# Designing a minibinder for a NIPSNAP domain-containing protein

The target is a NIPSNAP domain-containing protein from Pseudomonadota, or possibly one domain of it.

Target sequence: MRCFLFLPEVEPVVSHKFFEFRRYLLKPGGIAPTIAAWKQAIAPAKSYTSHLIANMYALDGPPRITHIWGFSSLEERMALRAHHYAEGLWPPKGGPQQIVKATSTICLSEAWSPMR

Starting binder: QRYTADVEIRRREIDEDGFEVETTVTVTSDDGERVTKTKRAIFKDDDESIEEAMALPRDAEDDADKELLRFMRR

The two are predicted to dock like this:
Amino acid sequence: MRCFLFLPEVEPVVSHKFFEFRRYLLKPGGIAPTIAAWKQAIAPAKSYTSHLIANMYALDGPPRITHIWGFSSLEERMALRAHHYAEGLWPPKGGPQQIVKATSTICLSEAWSPMR
Amino acid sequence: QRYTADVEIRRREIDEDGFEVETTVTVTSDDGERVTKTKRAIFKDDDESIEEAMALPRDAEDDADKELLRFMRR
């Protein structure tokens, strides 16, 4: 068997072209119930939640949660969300009740970004 | 590259077991021109109404995605 120098011996890291930053400001005491709702929703929506890169919460200041998602296309994001909303699998039940303010920002990854 | 899209969702409780959901989509061009669209609706504070209210933000997010997609396909 011959190895081509331009072909990797292992699968290349899948690059995300788009990153979505979702930031939530929650009611006082809202972090725990939001995380609990999220935990119950992850496995049923695995084809969507496999795109979750990071799920973080604030240690200080107002109760906040940050999610980072990755997608290869905006069409992929739209299709995954439309399907999972239609099936009743998203959003996590009990989570939206805690949200005071939410933002979503779509970003393009740079070719030199460590996470791509 | 010429446009940025941001979606902001605010939930604000009002009197008598109701809440307002306000969803704002802002598209900003690279020259600083800004177009903002805001949708508001008032819902009862129960589980059915909360689930219905979450459709408002999703529609705004889908519109923002469509706008970005159109820009990037040119």

All structures and effects described here are computational predictions, and none has been confirmed by experiment.

## The binder's helix and first strand

Q: On the binder's helix, Lys66 rests against target Met78, and Leu69 against target Glu75. What does K66G+L69F do?

A: The pair is predicted to be harmful, so the starting design remains the baseline, the design on which each candidate is built and against which it is judged. No reliable binding arrangement emerges. Glycine may loosen the helix, or phenylalanine may crowd its neighbours.

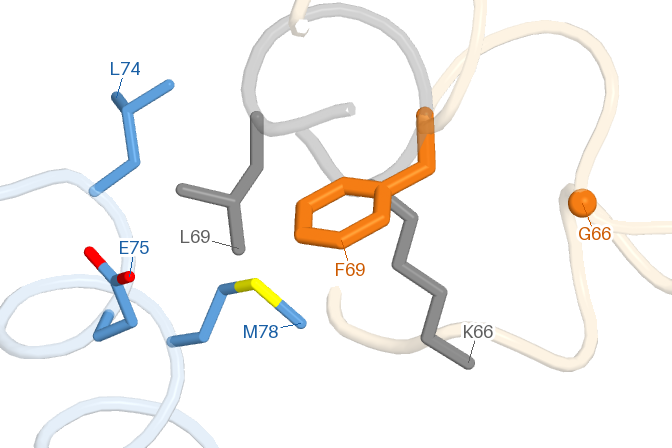
K66G+L69F is overlaid on the earlier design's pose, with old side chains in gray, new ones in orange, and target Leu74, Glu75 and Met78 in blue. The close-ups each come from a single predicted structure, whose polar contacts are dashed; the text counts only contacts that most of the models share.

Q: Glu8, on the binder's first strand, forms a salt bridge with target Lys101 and touches target Thr103. Met72, on the helix, meets target Phe18. How does E8A+M72T fare?

A: It underperforms in silico, and its position on the target becomes uncertain. Losing either the charge pair or the long hydrophobic side chain could be responsible.

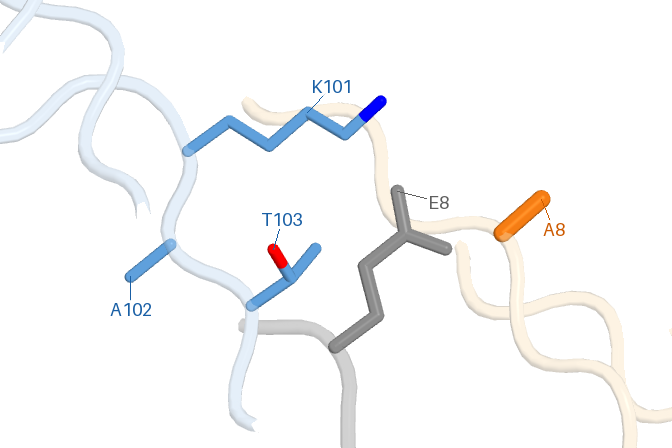
E8A is overlaid on the earlier pose beside target Lys101, Ala102 and Thr103.

Q: On the same strand, Ile9 touches target Ala102 and shares a backbone hydrogen bond with it. What follows from I9M?

A: Predicted binding is improved, and this candidate becomes the baseline. Met9 keeps those interactions and also reaches target Ile99, while binder Arg10, Arg11 and Ile50 settle against target Lys101, Val100 and Pro96, respectively. A longer, flexible side chain probably fills hydrophobic space that branched isoleucine cannot reach.

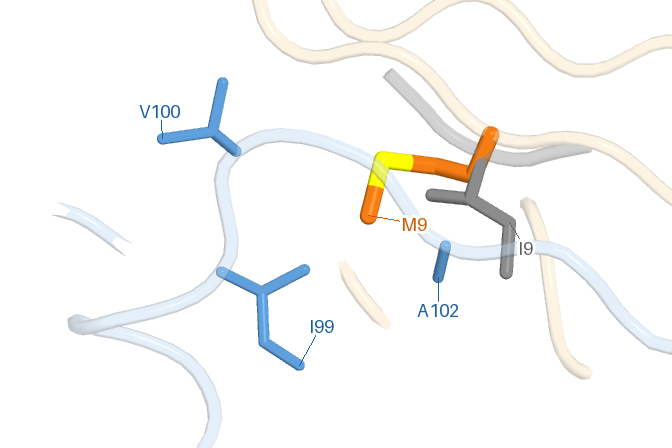
I9M is shown with target Ile99, Val100 and Ala102.

## The N-terminal loop and the far end of the helix

Q: Binder Arg2 lies in a loop and has no lasting contact with the target. Does R2S matter?

A: It is predicted to be neutral and is not kept. Ser2 only grazes target Leu108, and binder Ile50 loses its contact with target Pro96. The position seems too peripheral to contribute much.

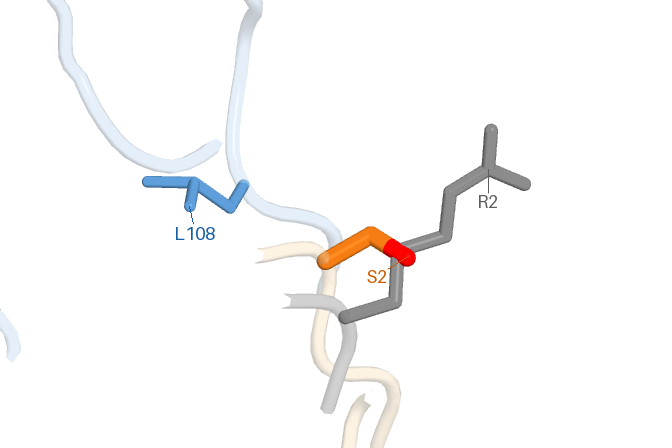
R2S is shown with target Leu108.

Q: In the baseline, helix residue Leu69 lies against target Leu74 and Glu75. What happens with L69N?

A: Predicted binding is essentially unchanged, and the baseline stands. Asn69 still touches target Leu74 and now hydrogen-bonds to target Glu75, which loses its salt bridge to binder Arg73. One polar interaction may simply offset the other.

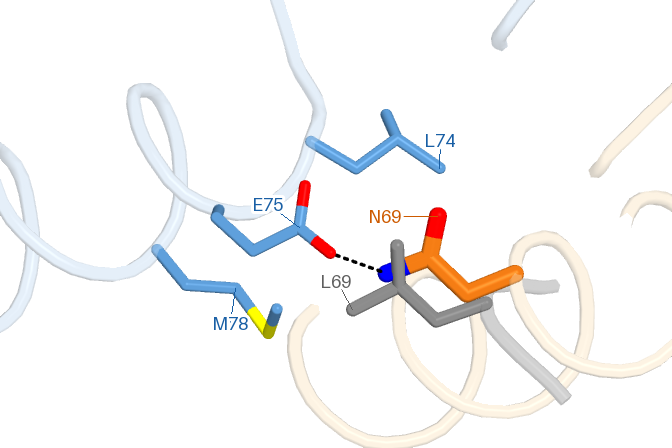
L69N appears beside target Leu74, Glu75 and Met78.

Q: A turn earlier in the helix, Lys66 leans on target Met78. What is the effect of K66P?

A: It is predicted to be strongly deleterious, with no dependable placement on the target. Proline lacks the amide hydrogen needed for helical hydrogen bonding. Glycine, tried here earlier, is also a poor helix former, so both results fit a need for an intact helix.

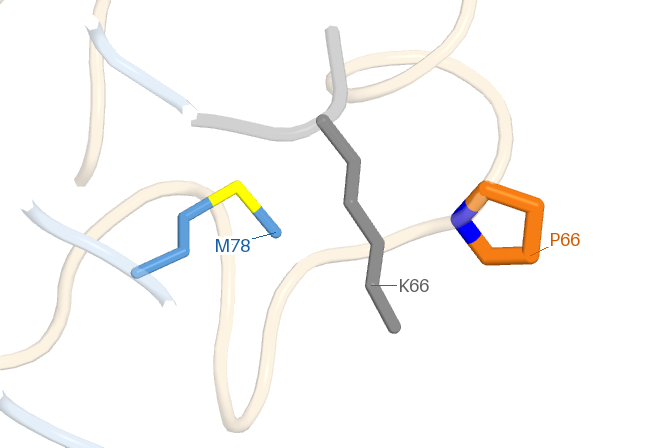
K66P is overlaid on the earlier pose next to target Met78.

## The paired strands and the flanking helix

Q: Binder Met9 contacts target Ile99 and Ala102, and helix residue Arg73 pairs with target Glu75. What about M9N+R73M?

A: Predicted binding is sharply reduced, and the complex cannot be modelled with confidence. The Arg73 salt bridge disappears at little cost in the L69N candidate, so suspicion falls on placing polar asparagine at a hydrophobic site, although that substitution is not tested alone.

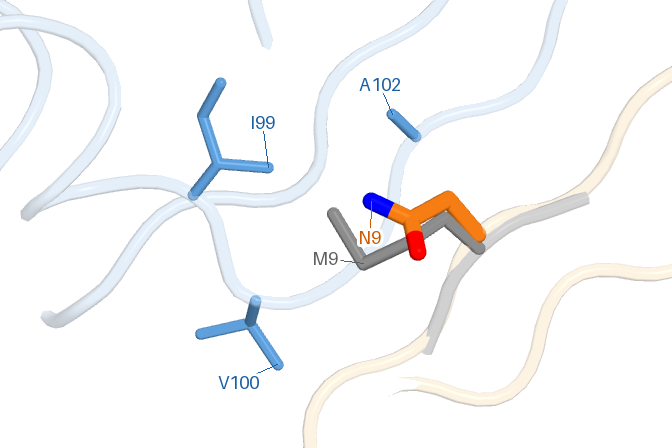
M9N is shown with target Ile99, Val100 and Ala102.

Q: Strand residue Ala5 pairs its backbone with target Ile106, while helix residue Glu51 skims target Lys93 and Gln97. How does A5L+E51Q compare?

A: This candidate is predicted to weaken binding. Leu5 keeps the backbone bond and packs against target Ile106, but binder Leu68 loses its own contact there, suggesting competition for space. Gln51 only brushes target Pro91, Pro92 and Lys93, and its lost charge may also matter. A new hydrogen bond from binder Arg11 to the backbone of target Gln97 does not make up the difference.

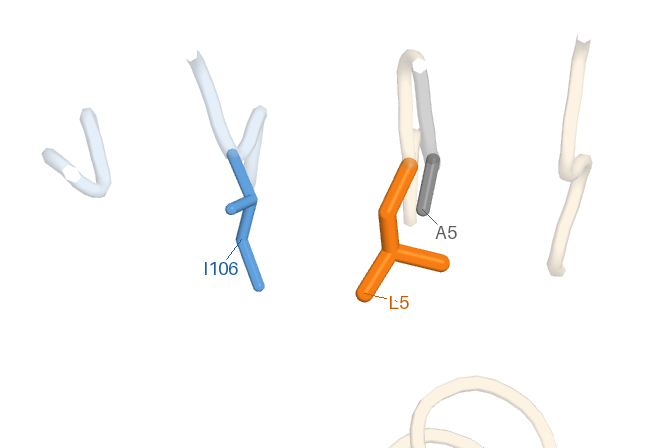
A5L is shown with target Ile106.

Q: Along the strand, Val7 makes a backbone hydrogen bond with target Ser104, and Arg10 lies against target Lys101. What does V7H+R10F bring?

A: The combination is predicted to be deleterious. His7 and Phe10 preserve those interactions, yet binder Asp6, Ile50 and Lys66 lose their packing with target Thr105, Pro96 and Met78, respectively. The rings may shift how the whole binder sits.

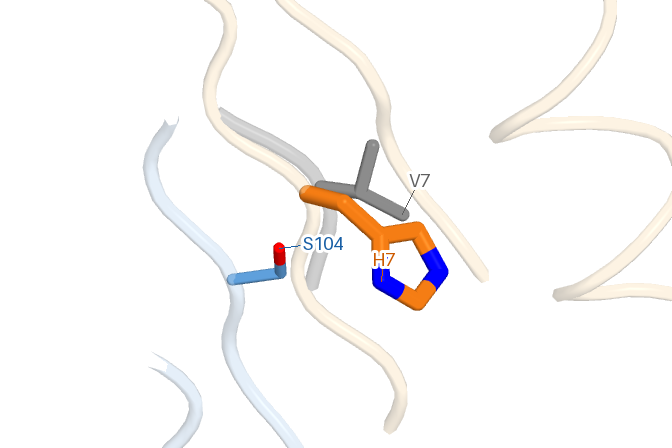
V7H appears beside target Ser104.

Q: Strand residue Arg11 meets target Val100 through packing and a backbone bond, close to the like charge of target Lys27. Binder Met72 touches target Phe18. Where does R11Y+M72E lead?

A: It underperforms badly in silico and finds no convincing binding mode. Glutamate is a poor partner for a phenyl ring, and tyrosine may not fit beside the paired strands. Either could outweigh any relief of charge repulsion.

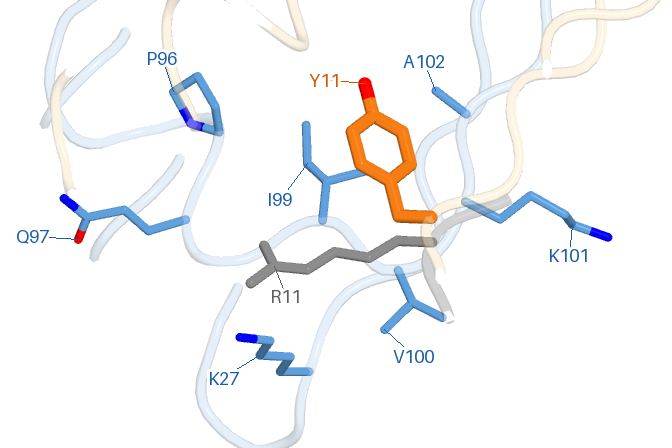
R11Y is shown among target Lys27, Pro96, Gln97, Ile99, Val100, Lys101 and Ala102.

Q: With binder Ala5 bonded to the backbone of target Ile106, and binder Glu8 paired with target Lys101, what does A5E+E8R do?

A: It is predicted to be very harmful, leaving the binder's placement unresolved. Arg8 would face a like charge, and Glu5 would bring a charge to a hydrophobic side chain, so both are plausible causes.

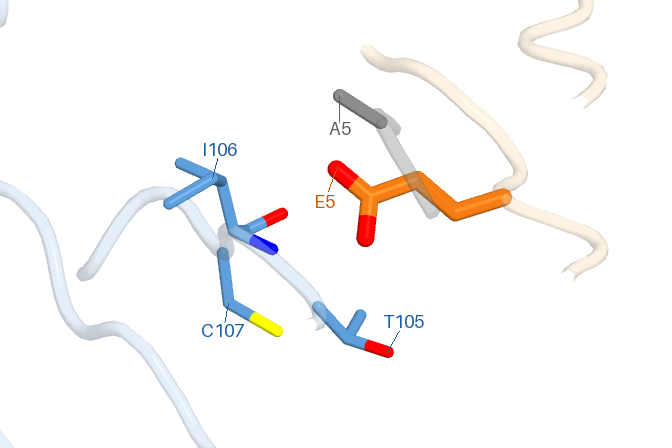
A5E is overlaid on the earlier pose near target Thr105, Ile106 and Cys107.

Q: Binder Arg11 sits on target Val100, and binder Arg73 bridges to target Glu75. What is the result of R11H+R73A?

A: Predicted binding is greatly reduced, and no trustworthy complex results. As with tyrosine, a ring at position 11 may fit poorly, though both candidates carry another substitution.

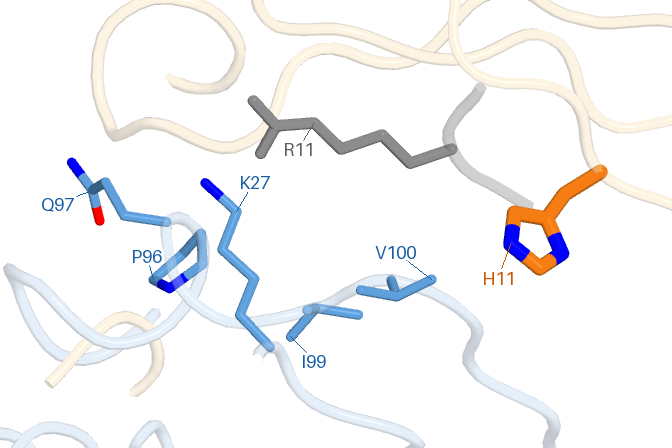
R11H is overlaid on the earlier pose with target Lys27, Pro96, Gln97, Ile99 and Val100.

Q: At opposite ends of the helix, Asp47 lightly touches target Gln97 and Arg73 pairs with target Glu75. How does D47E+R73N fare?

A: The pair is predicted to be harmless, but it offers no gain and is not adopted. Glu47 remains a glancing contact, and Asn73 has no persistent partner. The Arg73 salt bridge again looks dispensable, which points toward positions 9 and 11 in the earlier candidates that replace this arginine.

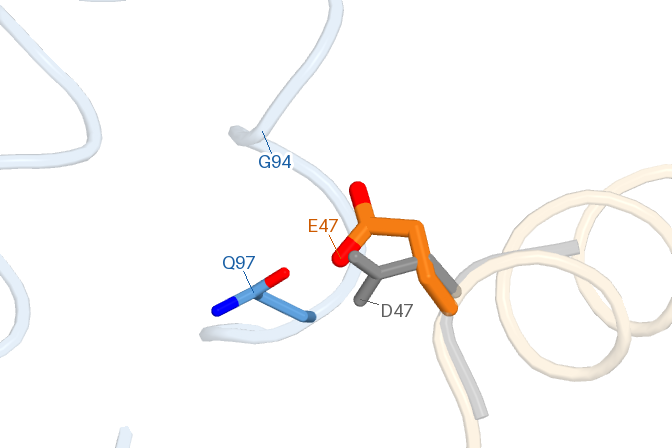
D47E is shown with target Gly94 and Gln97.

## The helix face beside the strand

Q: Binder Ala5 holds its backbone bond to target Ile106, while Pro57, within the helix, makes no steady contact. What comes of A5S+P57F?

A: This candidate is predicted to strengthen binding, and both substitutions enter the baseline. Ser5 keeps the bond and packs against target Ile106, while Phe57 reaches target Ala102 and Thr103. Target Arg81 gains packing from binder Glu61 and a salt bridge from binder Asp62, and target Met78 exchanges binder Lys66 for Leu69. Replacing proline plausibly steadies the helix and fills a gap, but serine's share cannot be separated out.

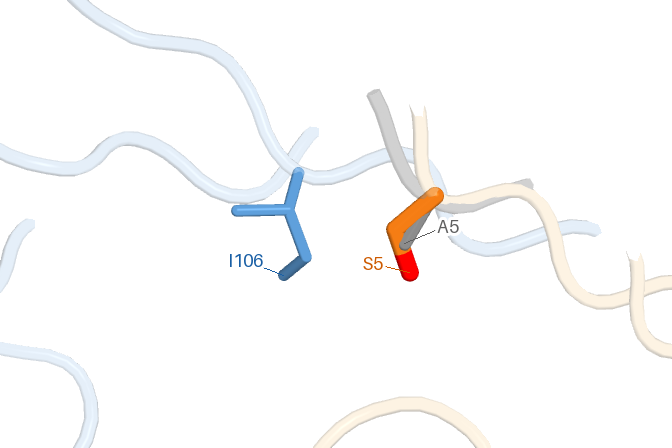
A5S appears beside target Ile106.

Q: Helix residue Leu68 nestles against target Leu74 and Ile106. What does L68F change?

A: Predicted binding is reduced. Phe68 touches the same residues, so the contacts alone do not explain the loss. The rigid ring may suit the space less well.

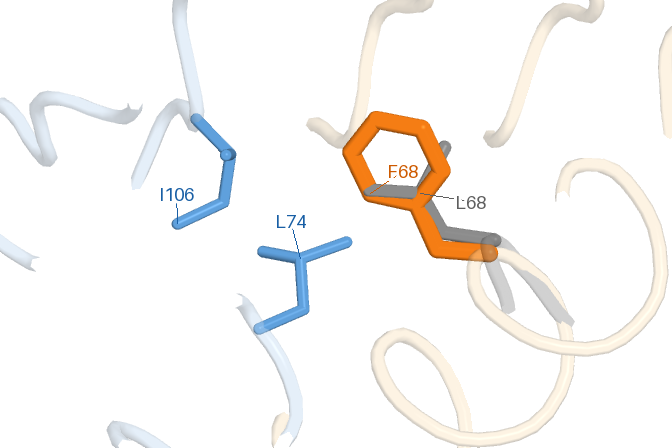
L68F is shown with target Leu74 and Ile106.

Q: Helix residue Arg58 lies on target Tyr85, and binder Leu68 still meets target Leu74 and Ile106. And R58M+L68S?

A: It underperforms in silico. Met58 retains target Tyr85, and its backbone hydrogen-bonds to target Arg81. Ser68, however, scarcely reaches target Leu74, and binder Leu69 leaves target Met78. Lost hydrophobic packing is the likelier cause, and together with L68F this suggests that position 68 prefers leucine's size and shape.

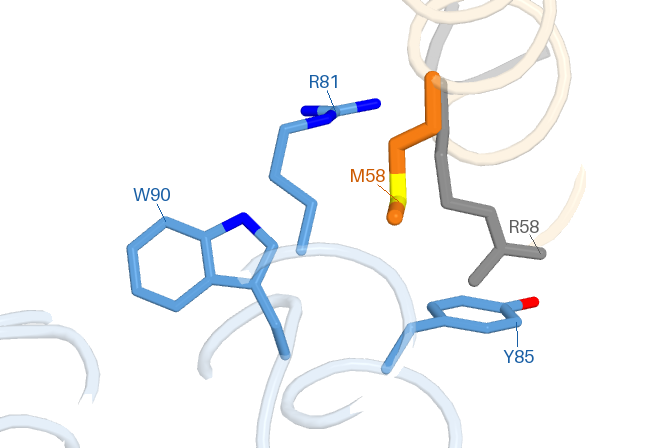
R58M is shown with target Arg81, Tyr85 and Trp90.

Q: Binder Arg11 contacts target Val100 near target Lys27. Helix residue Asp65 forms a salt bridge with target Arg77 and touches target Met78. What happens with R11V+D65Y?

A: The pair is predicted to be harmful. Val11 keeps its hold on target Val100, and Tyr65 spreads over target Leu74, Glu75 and Met78 without the salt bridge. Binder Asp62 gains contact with target Met78, but binder Leu69 loses target Leu74 and Met78, and binder Asp47 loses a hydrogen bond to target Gln97. Tyrosine may sacrifice a useful charge while displacing a neighbour, though valine could also contribute.

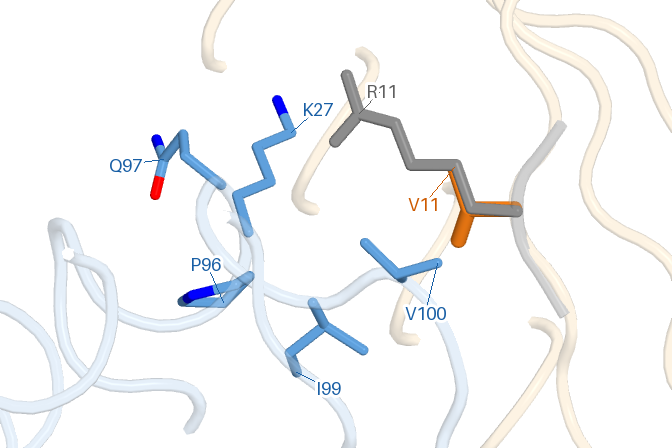
R11V appears with target Lys27, Pro96, Gln97, Ile99 and Val100.

## Around the target's Arg81 and Ser104

Q: Helix residue Glu61 forms salt bridges with target Arg22, Arg77 and Arg81, near the like charge of target Glu20. Binder Val7 pairs its backbone with target Ser104. What does V7A+E61I do?

A: It outperforms the baseline in silico, and both substitutions are carried forward. Ala7 keeps the backbone bond, Ile61 packs against target Arg81 and Ser104, and binder Asp65 adds packing with target Arg77. The cost of stripping water from a glutamate and holding it near another may exceed what its salt bridges return.

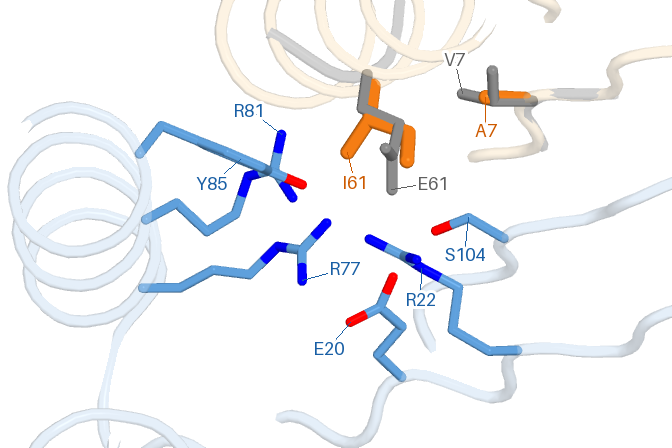
V7A+E61I is shown with target Glu20, Arg22, Arg77, Arg81, Tyr85 and Ser104.

Q: Binder Ile61 now rests on target Arg81 and Ser104. What does I61E do with Ala7 left in place?

A: The reversal is predicted to weaken binding, so isoleucine stays. Glu61 touches the same residues and recovers its salt bridges, along with its proximity to target Glu20. Binder Lys66 regains target Met78, while binder Asp65 loses packing with target Arg77. This comparison isolates position 61, where the predictions prefer isoleucine even among so many charged neighbours.

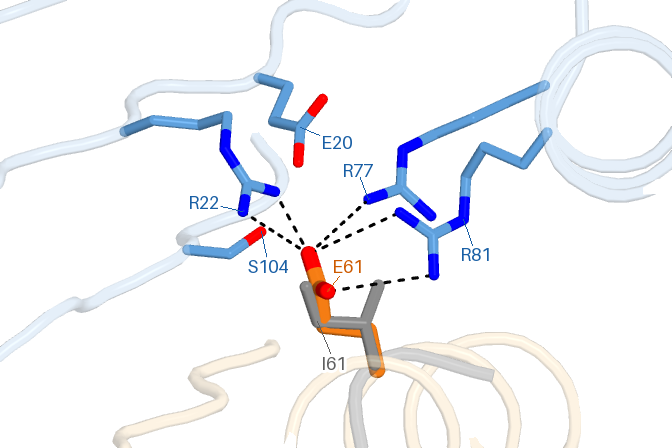
I61E is shown with target Glu20, Arg22, Arg77, Arg81 and Ser104.

## The whole interface

The best design overall carries A5S+V7A+I9M+P57F+E61I. It far outperforms the starting design in silico, and its interface is modelled with confidence.

Final binder: QRYTSDAEMRRREIDEDGFEVETTVTVTSDDGERVTKTKRAIFKDDDESIEEAMALFRDAIDDADKELLRFMRR

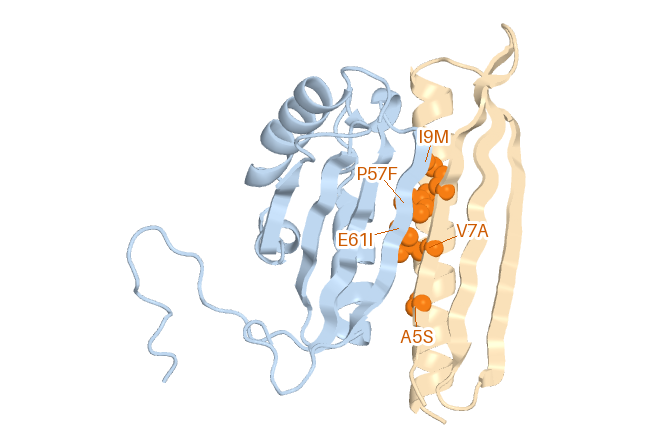
The final complex shows the target in pale blue and the binder in pale orange, with side chains that differ from the start as orange spheres.

The predictions favor a binder strand whose positions 5, 7, 9 and 11 pair by backbone with target Ile106, Ser104, Ala102 and Val100. Small residues suit 5 and 7, and methionine at 9 reaches target Ile99. Binder Glu8, opposite target Lys101, and binder Arg11 appear worth keeping, though that evidence comes from paired substitutions.

On the helix, the clearest predicted preferences are isoleucine at 61, against target Arg81 and Ser104, and leucine at 68, against target Leu74 and Ile106. Less direct evidence favors phenylalanine at 57 over target Ala102 and Thr103, aspartate at 65 beside target Arg77, and methionine at 72 on target Phe18. Binder positions 2, 47, 69 and 73 tolerate at least some change.

The predictions disfavor candidates with helix breakers at 66, rings at 11 or 68, a positive charge facing target Lys101, or polar residues at the hydrophobic positions 9, 68 and 72.